User: The target is an alphaproteobacterial head-tail adaptor protein: MQAGKLQNRIALQRLTETVAASGAVTTTWATYAQGRAELRQAGVSEFLTAATEATTKNAVFLLRWLPGVSVADRILHDGTAWNIVAIAEIGRRRGLELRAVAA
The starting design is a 65-residue minibinder: SREEEIRRIMSEQREVFEEYLRTGNAFKAILKMLAIQKKYGDSLAAVRIKAPFFEKIMKYERAAQ

Predicted structure:
């Protein structure tokens, strides 16, 4: 029995300051990690439905553990940016659960 | 200045968190925190400063379970 899980390619991005030759400071979302994740769209829950935007999308991304992920980072998946709102470690450095809201 | 922007962001975030404590509406608080980030144009200050508030909100929600 060999069932392959559908795996989603994601990029983890961190807002980065760069200084142009002119001395101007700009910010960009720089990718610092790429990988595959299982995507579980949590659907509309009371935790995420009380806002004025009743259709705000949320999702849970399950991926292999890696150090240094922050709620200041975002996930880029299939052209959509997702703001990370919660991070949970699965096991001892086995995996990460990232809860996110579409930007 | 950058320090003034940080103080402004923190003041706005504090107001959102205090409203959260009064109303218990975690989702509204999260959306308002993200709106503050958008208001400041994804500035490094707005993006980095929201993390403590998100972590605190989630801690309160877990404790309420």
């Amino acid at each position: 029995m060999q069932a392959g899980k559908l795996q989603n390619r994601i990029a983890l991005q961190r807002l980065t300051e760069t200084v142009a030759a002119s001395g101007a400071v700009t910010t960009t979302w720089a990718t610092y990690a790429q990988g595959r994740a299982e995507l579980r769209q949590a659907g509309v829950s009371e935790f995420l439905t009380a806002a004025t935007e009743a259709t705000t999308k949320n999702a849970v991304f399950l991926l292999r553990w890696l150090p240094g992920v922050s709620v200041a980072d975002r996930i880029l998946h299939d052209g959509t940016a997702w703001n990370i709102v919660a991070i949970a470690e699965i096991g001892r450095r086995r995996g990460l659960e990232l809860r996110a809201v579409a930007a | 200045s950058r320090e003034e922007e940080i103080r402004r962001i923190m003041s706005e975030q504090r107001e959102v968190f205090e409203e959260y404590l009064r109303t218990g509406n975690a989702f509204k608080a999260i959306l308002k925190m993200l709106a503050i980030q958008k208001k400041y144009g994804d500035s490094l200050a707005a993006v980095r400063i929201k993390a403590p508030f998100f972590e605190k909100i989630m801690k309160y929600e877990r404790a309420a379970q």
Where do they meet?

Advisor: Binder helices 2 and 3 and their connecting loop cover a largely hydrophobic surface including target L15, W29, F47, V71, A72, V85 and V101. All structures and binding effects here are computed predictions, not measurements.

User: Binder S43 grazes target L15, while A45 has no steady contact. Is S to K at position 43, with A to P at position 45, predicted to be neutral?

Advisor: No, detrimental. No reliable binding arrangement emerges. Proline may disturb helix 3, but the mutations are not separated.

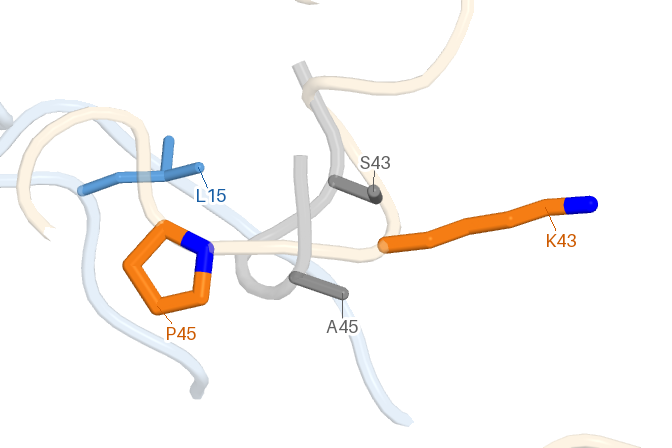
S to K at 43 and A to P at 45, overlaid on the earlier pose near target L15, with old side chains gray, new ones orange and target residues blue. The close-ups each come from a single predicted structure, whose polar contacts are dashed; the text follows the consensus of the predictions, so the two can differ.

User: Binder L34 rests against target N83 and V101. Which label fits L to N at position 34: beneficial, detrimental or neutral?

Advisor: Detrimental, in the prediction, with the binder's placement uncertain. A polar amide probably replaces leucine poorly against V101.

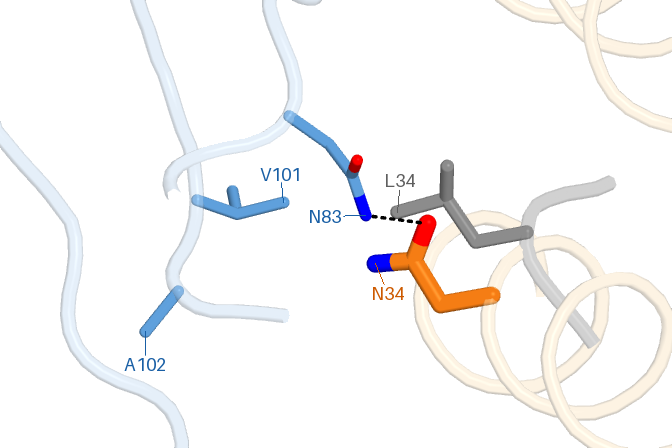
L to N at 34, near target N83 and V101.

User: Binder K50 brushes target V71 and A72. Would K to G at position 50 make a stronger or weaker predicted binder?

Advisor: Weaker, as modelled, with no clear docking. Glycine removes the side chain and may loosen helix 3.

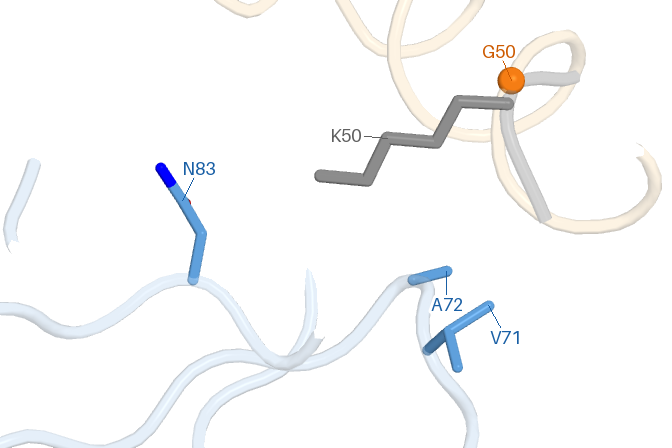
K to G at 50, near target V71, A72 and N83.

User: Binder L44 lies against target L15 and E17, and S43 grazes L15. Is S to M at position 43, with L to R at position 44, neutral?

Advisor: No, it is predicted to hurt, leaving the interface unresolved. Arginine may cover hydrophobic L15 poorly, though methionine could also contribute.

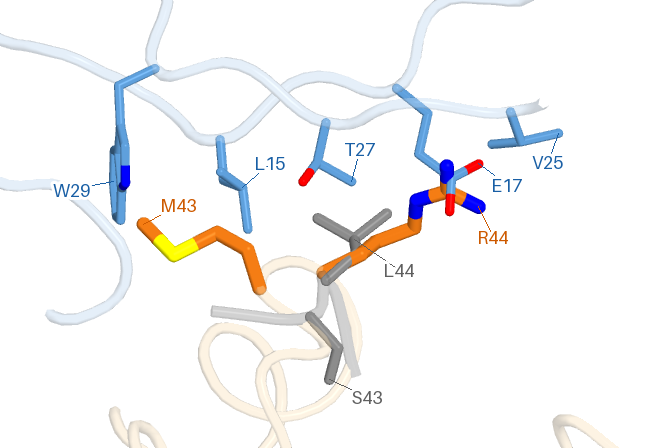
S to M at 43 and L to R at 44, overlaid on the earlier pose near target L15 and E17.

User: How would you label L to I at position 44 with K to W at position 50, changing the contacts with target L15 and E17 and, more lightly, V71 and A72?

Advisor: Detrimental, by computation, with no dependable pose. Isoleucine's branching or tryptophan's bulk might spoil the fit.

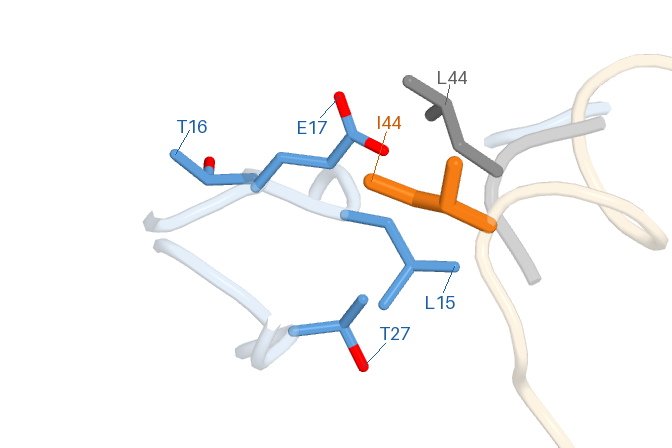
L to I at 44, near target L15 and E17.

User: Binder I30 skims target V85, and M58 meets target F47. Would I to W at position 30, with M to Y at position 58, strengthen or weaken binding?

Advisor: Predicted binding weakens, and the complex becomes uncertain. Either aromatic ring may be too large for its space.

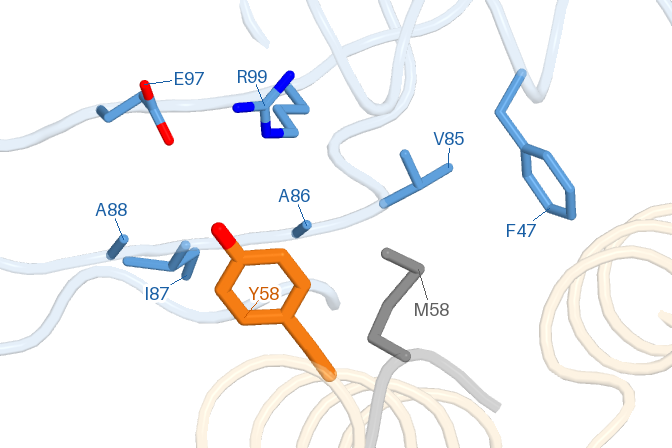
M to Y at 58, near target F47, V85 and I87.

User: Binder V47 nestles among target L15, W29 and A72, while F54 covers target V71 and V85. Is V to P at position 47, with F to M at position 54, neutral?

Advisor: No, the predicted effect is harmful, and no pose is trustworthy. Proline could kink helix 3, and methionine lacks phenylalanine's broad face.

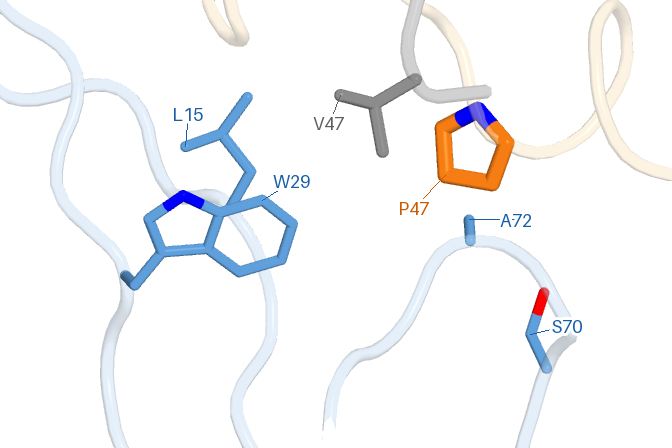
V to P at 47, overlaid on the earlier pose near target L15, W29 and A72.

User: Binder D42 leans on and hydrogen-bonds to target W29, which V47 also touches. What label suits D to I at position 42 with V to Y at position 47?

Advisor: Detrimental, as predicted, with the docking unsettled. Isoleucine's side chain cannot hydrogen-bond, and tyrosine may overfill valine's niche.

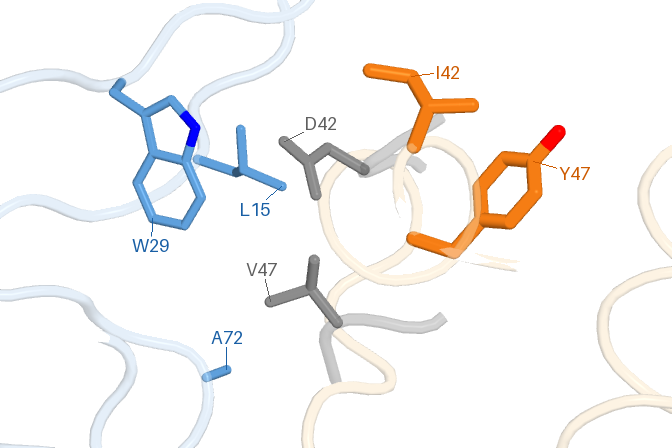
D to I at 42 and V to Y at 47, near target L15, W29 and A72.

User: Binder L31 contacts target T56, and Q37 just reaches target W29 and N83. Is binding stronger or weaker with L to W at position 31 and Q to H at position 37?

Advisor: Weaker, in the prediction, without a well-defined interface. Crowding by tryptophan is plausible, but histidine may matter too.

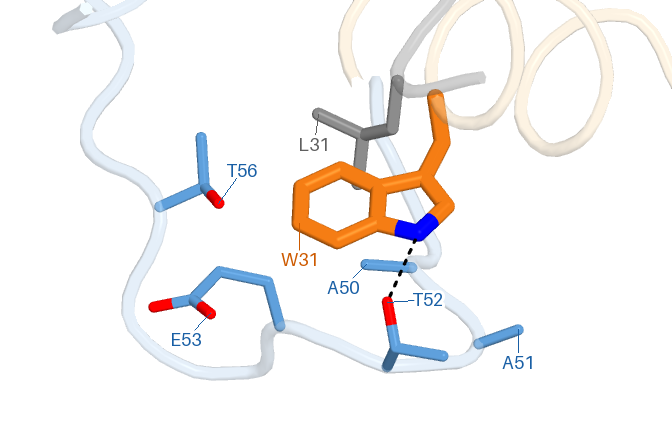
L to W at 31, near target A51 and T56.

User: Binder A51 lightly touches target V71, and D42 bonds to target W29. Is D to H at position 42, with A to Y at position 51, neutral?

Advisor: No, it is computed to be detrimental, and the binder cannot be placed reliably. Histidine may lose the hydrogen bond, or tyrosine may not fit.

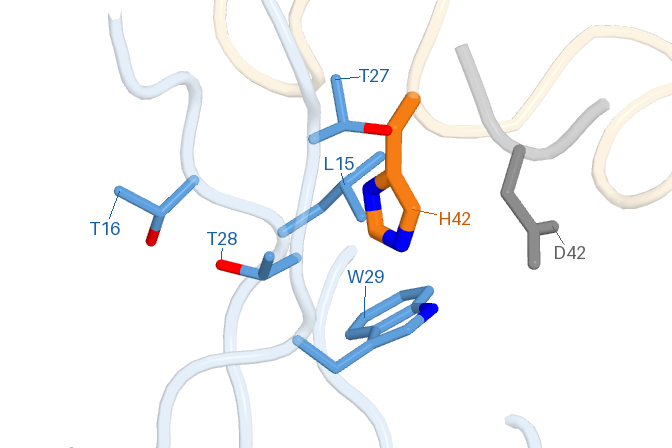
D to H at 42, overlaid on the earlier pose near target L15 and W29.

User: Which label fits V to I at position 47, in the niche formed by target L15, W29 and A72?

Advisor: Neutral, as modelled. Isoleucine touches the same residues, so an extra carbon seems tolerated. The starting sequence remains the best design so far.

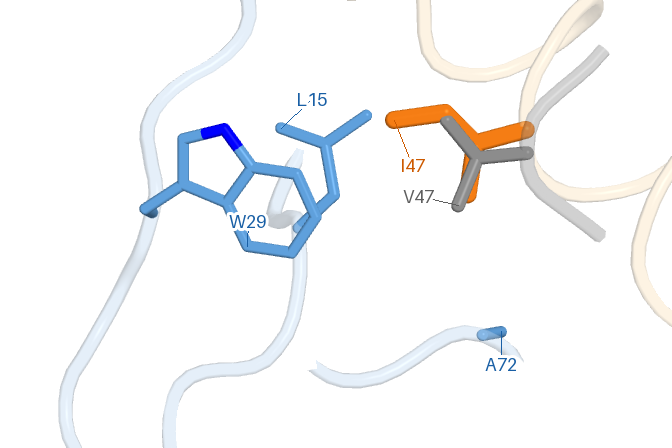
V to I at 47, near target L15, W29 and A72.

User: Binder Q13, in helix 1, has no steady target contact. Would Q to E at position 13 give a stronger or weaker binder?

Advisor: Stronger, by prediction, making this the best design so far. E13 has no steady contact either, although binder L31 now reaches target V101. The contacts do not explain how that follows.

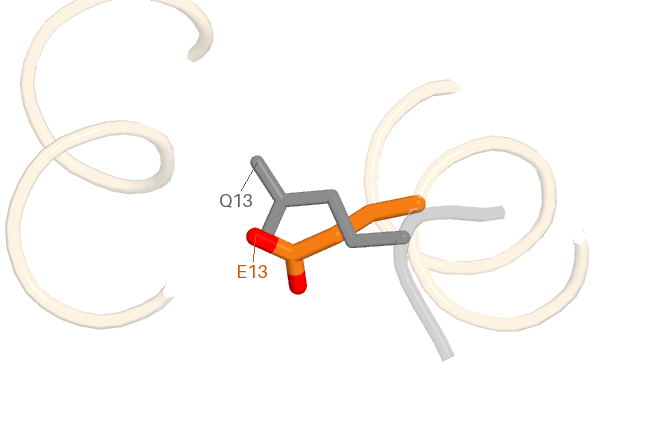
Q to E at 13, with no target residue nearby.

User: In that design, binder F27 lies against target F47 and L48, while loop residue G41 has no lasting contact. Is F to N at position 27, with G to N at position 41, neutral?

Advisor: No, the predicted benefit is large, and both mutations carry forward. N27 touches target F47 and hydrogen-bonds to its backbone, while N41 gains no steady contact. The new bond or a less flexible loop could be responsible.

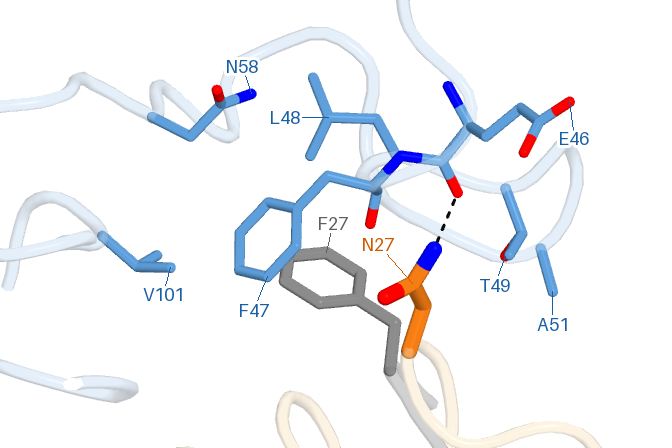
F to N at 27, near target F47 and L48.

User: Binder loop residue N25 has no consistent target contact. How would you label N to K at position 25?

Advisor: Strongly detrimental, in the prediction, with no credible pose, so N25 stays. Contacts offer no explanation, but asparagine may shape the turn into helix 2.

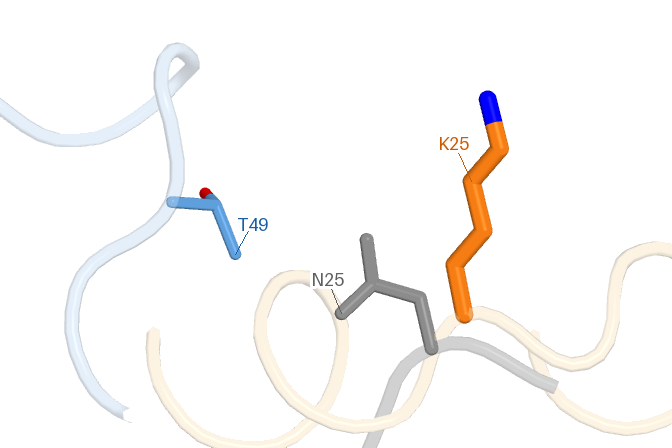
N to K at 25, overlaid on the earlier pose near target T49.

User: Binder N27 touches and bonds to target F47, while P52 lacks steady contact. Would N to F at position 27, with P to K at position 52, strengthen or weaken binding?

Advisor: Predicted binding strengthens, and this variant becomes the best design so far. F27 meets F47 without the hydrogen bond, so that bond appears dispensable. K52 has no steady contact. Removing proline may stabilize helix 3, though neither mutation is isolated.

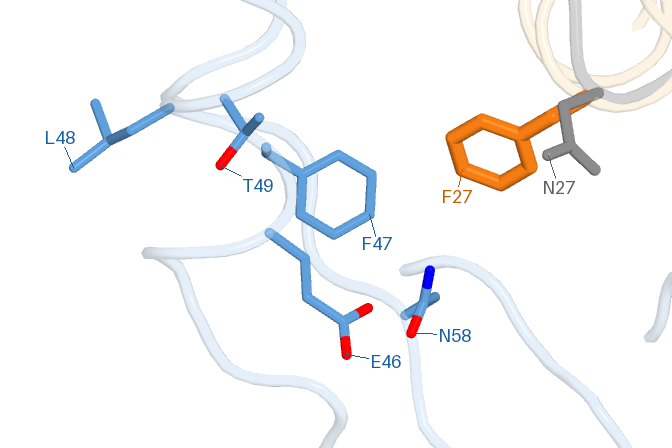
N to F at 27, near target F47 and L48.

User: Binder S11, in helix 1, makes no regular target contact. Is S to R at position 11 neutral?

Advisor: Yes, it is predicted to be neutral and is not kept. R11 also lacks steady contact, probably because it lies far from the interface.

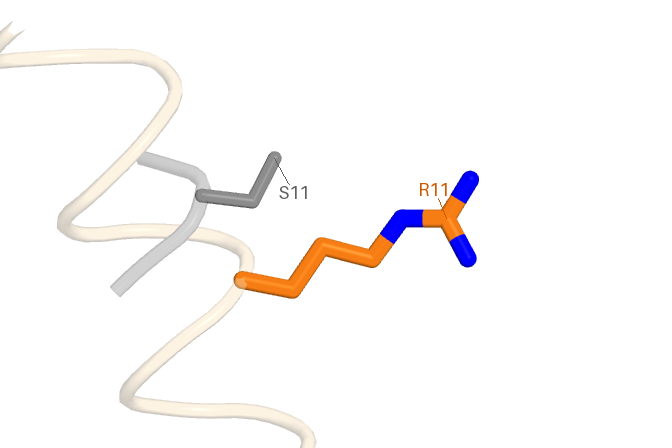
S to R at 11, with no target residue nearby.

User: Which design is best overall?

Advisor: It combines Q to E at position 13, G to N at position 41 and P to K at position 52, with F27 restored. Its interface is confidently modelled, and it is predicted to bind far better than the start: SREEEIRRIMSEEREVFEEYLRTGNAFKAILKMLAIQKKYNDSLAAVRIKAKFFEKIMKYERAAQ

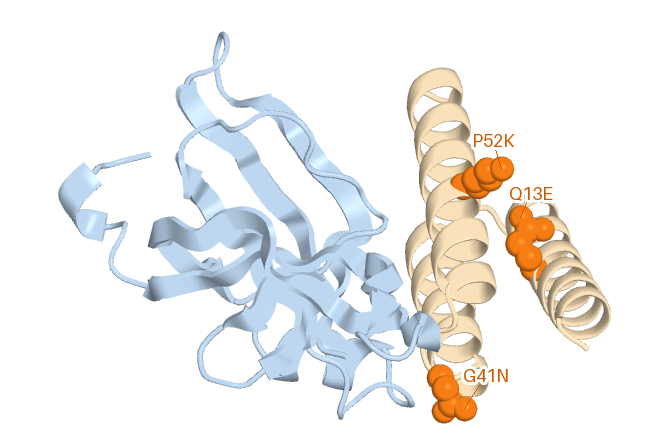
The final complex, with the target pale blue, the binder pale orange and side chains differing from the start as orange spheres.

User: What does this target want from a binder?

Advisor: The predictions favor a closely fitted hydrophobic face. On binder helix 2, F27 meets target F47, I30 meets V85, L31 meets T56, and L34 meets N83 and V101. On helix 3, L44 covers target L15, and valine or isoleucine at 47 fits among L15, W29 and A72. Small A51 sits against target V71 and A72, and aromatic F54 spans V71 and V85.

Polar binder side chains add hydrogen bonds: D42 to target W29, Q37 to N83, and K50 to the V71 backbone. Outside the contact face, the favored design has E13, N25, N41 and K52, suggesting that the supporting fold matters too.

The predictions disfavor asparagine at 34, glycine at 50 and especially lysine at 25. They also argue against proline in helix 3 and added bulky aromatics at the interface, though that evidence comes only from paired mutations.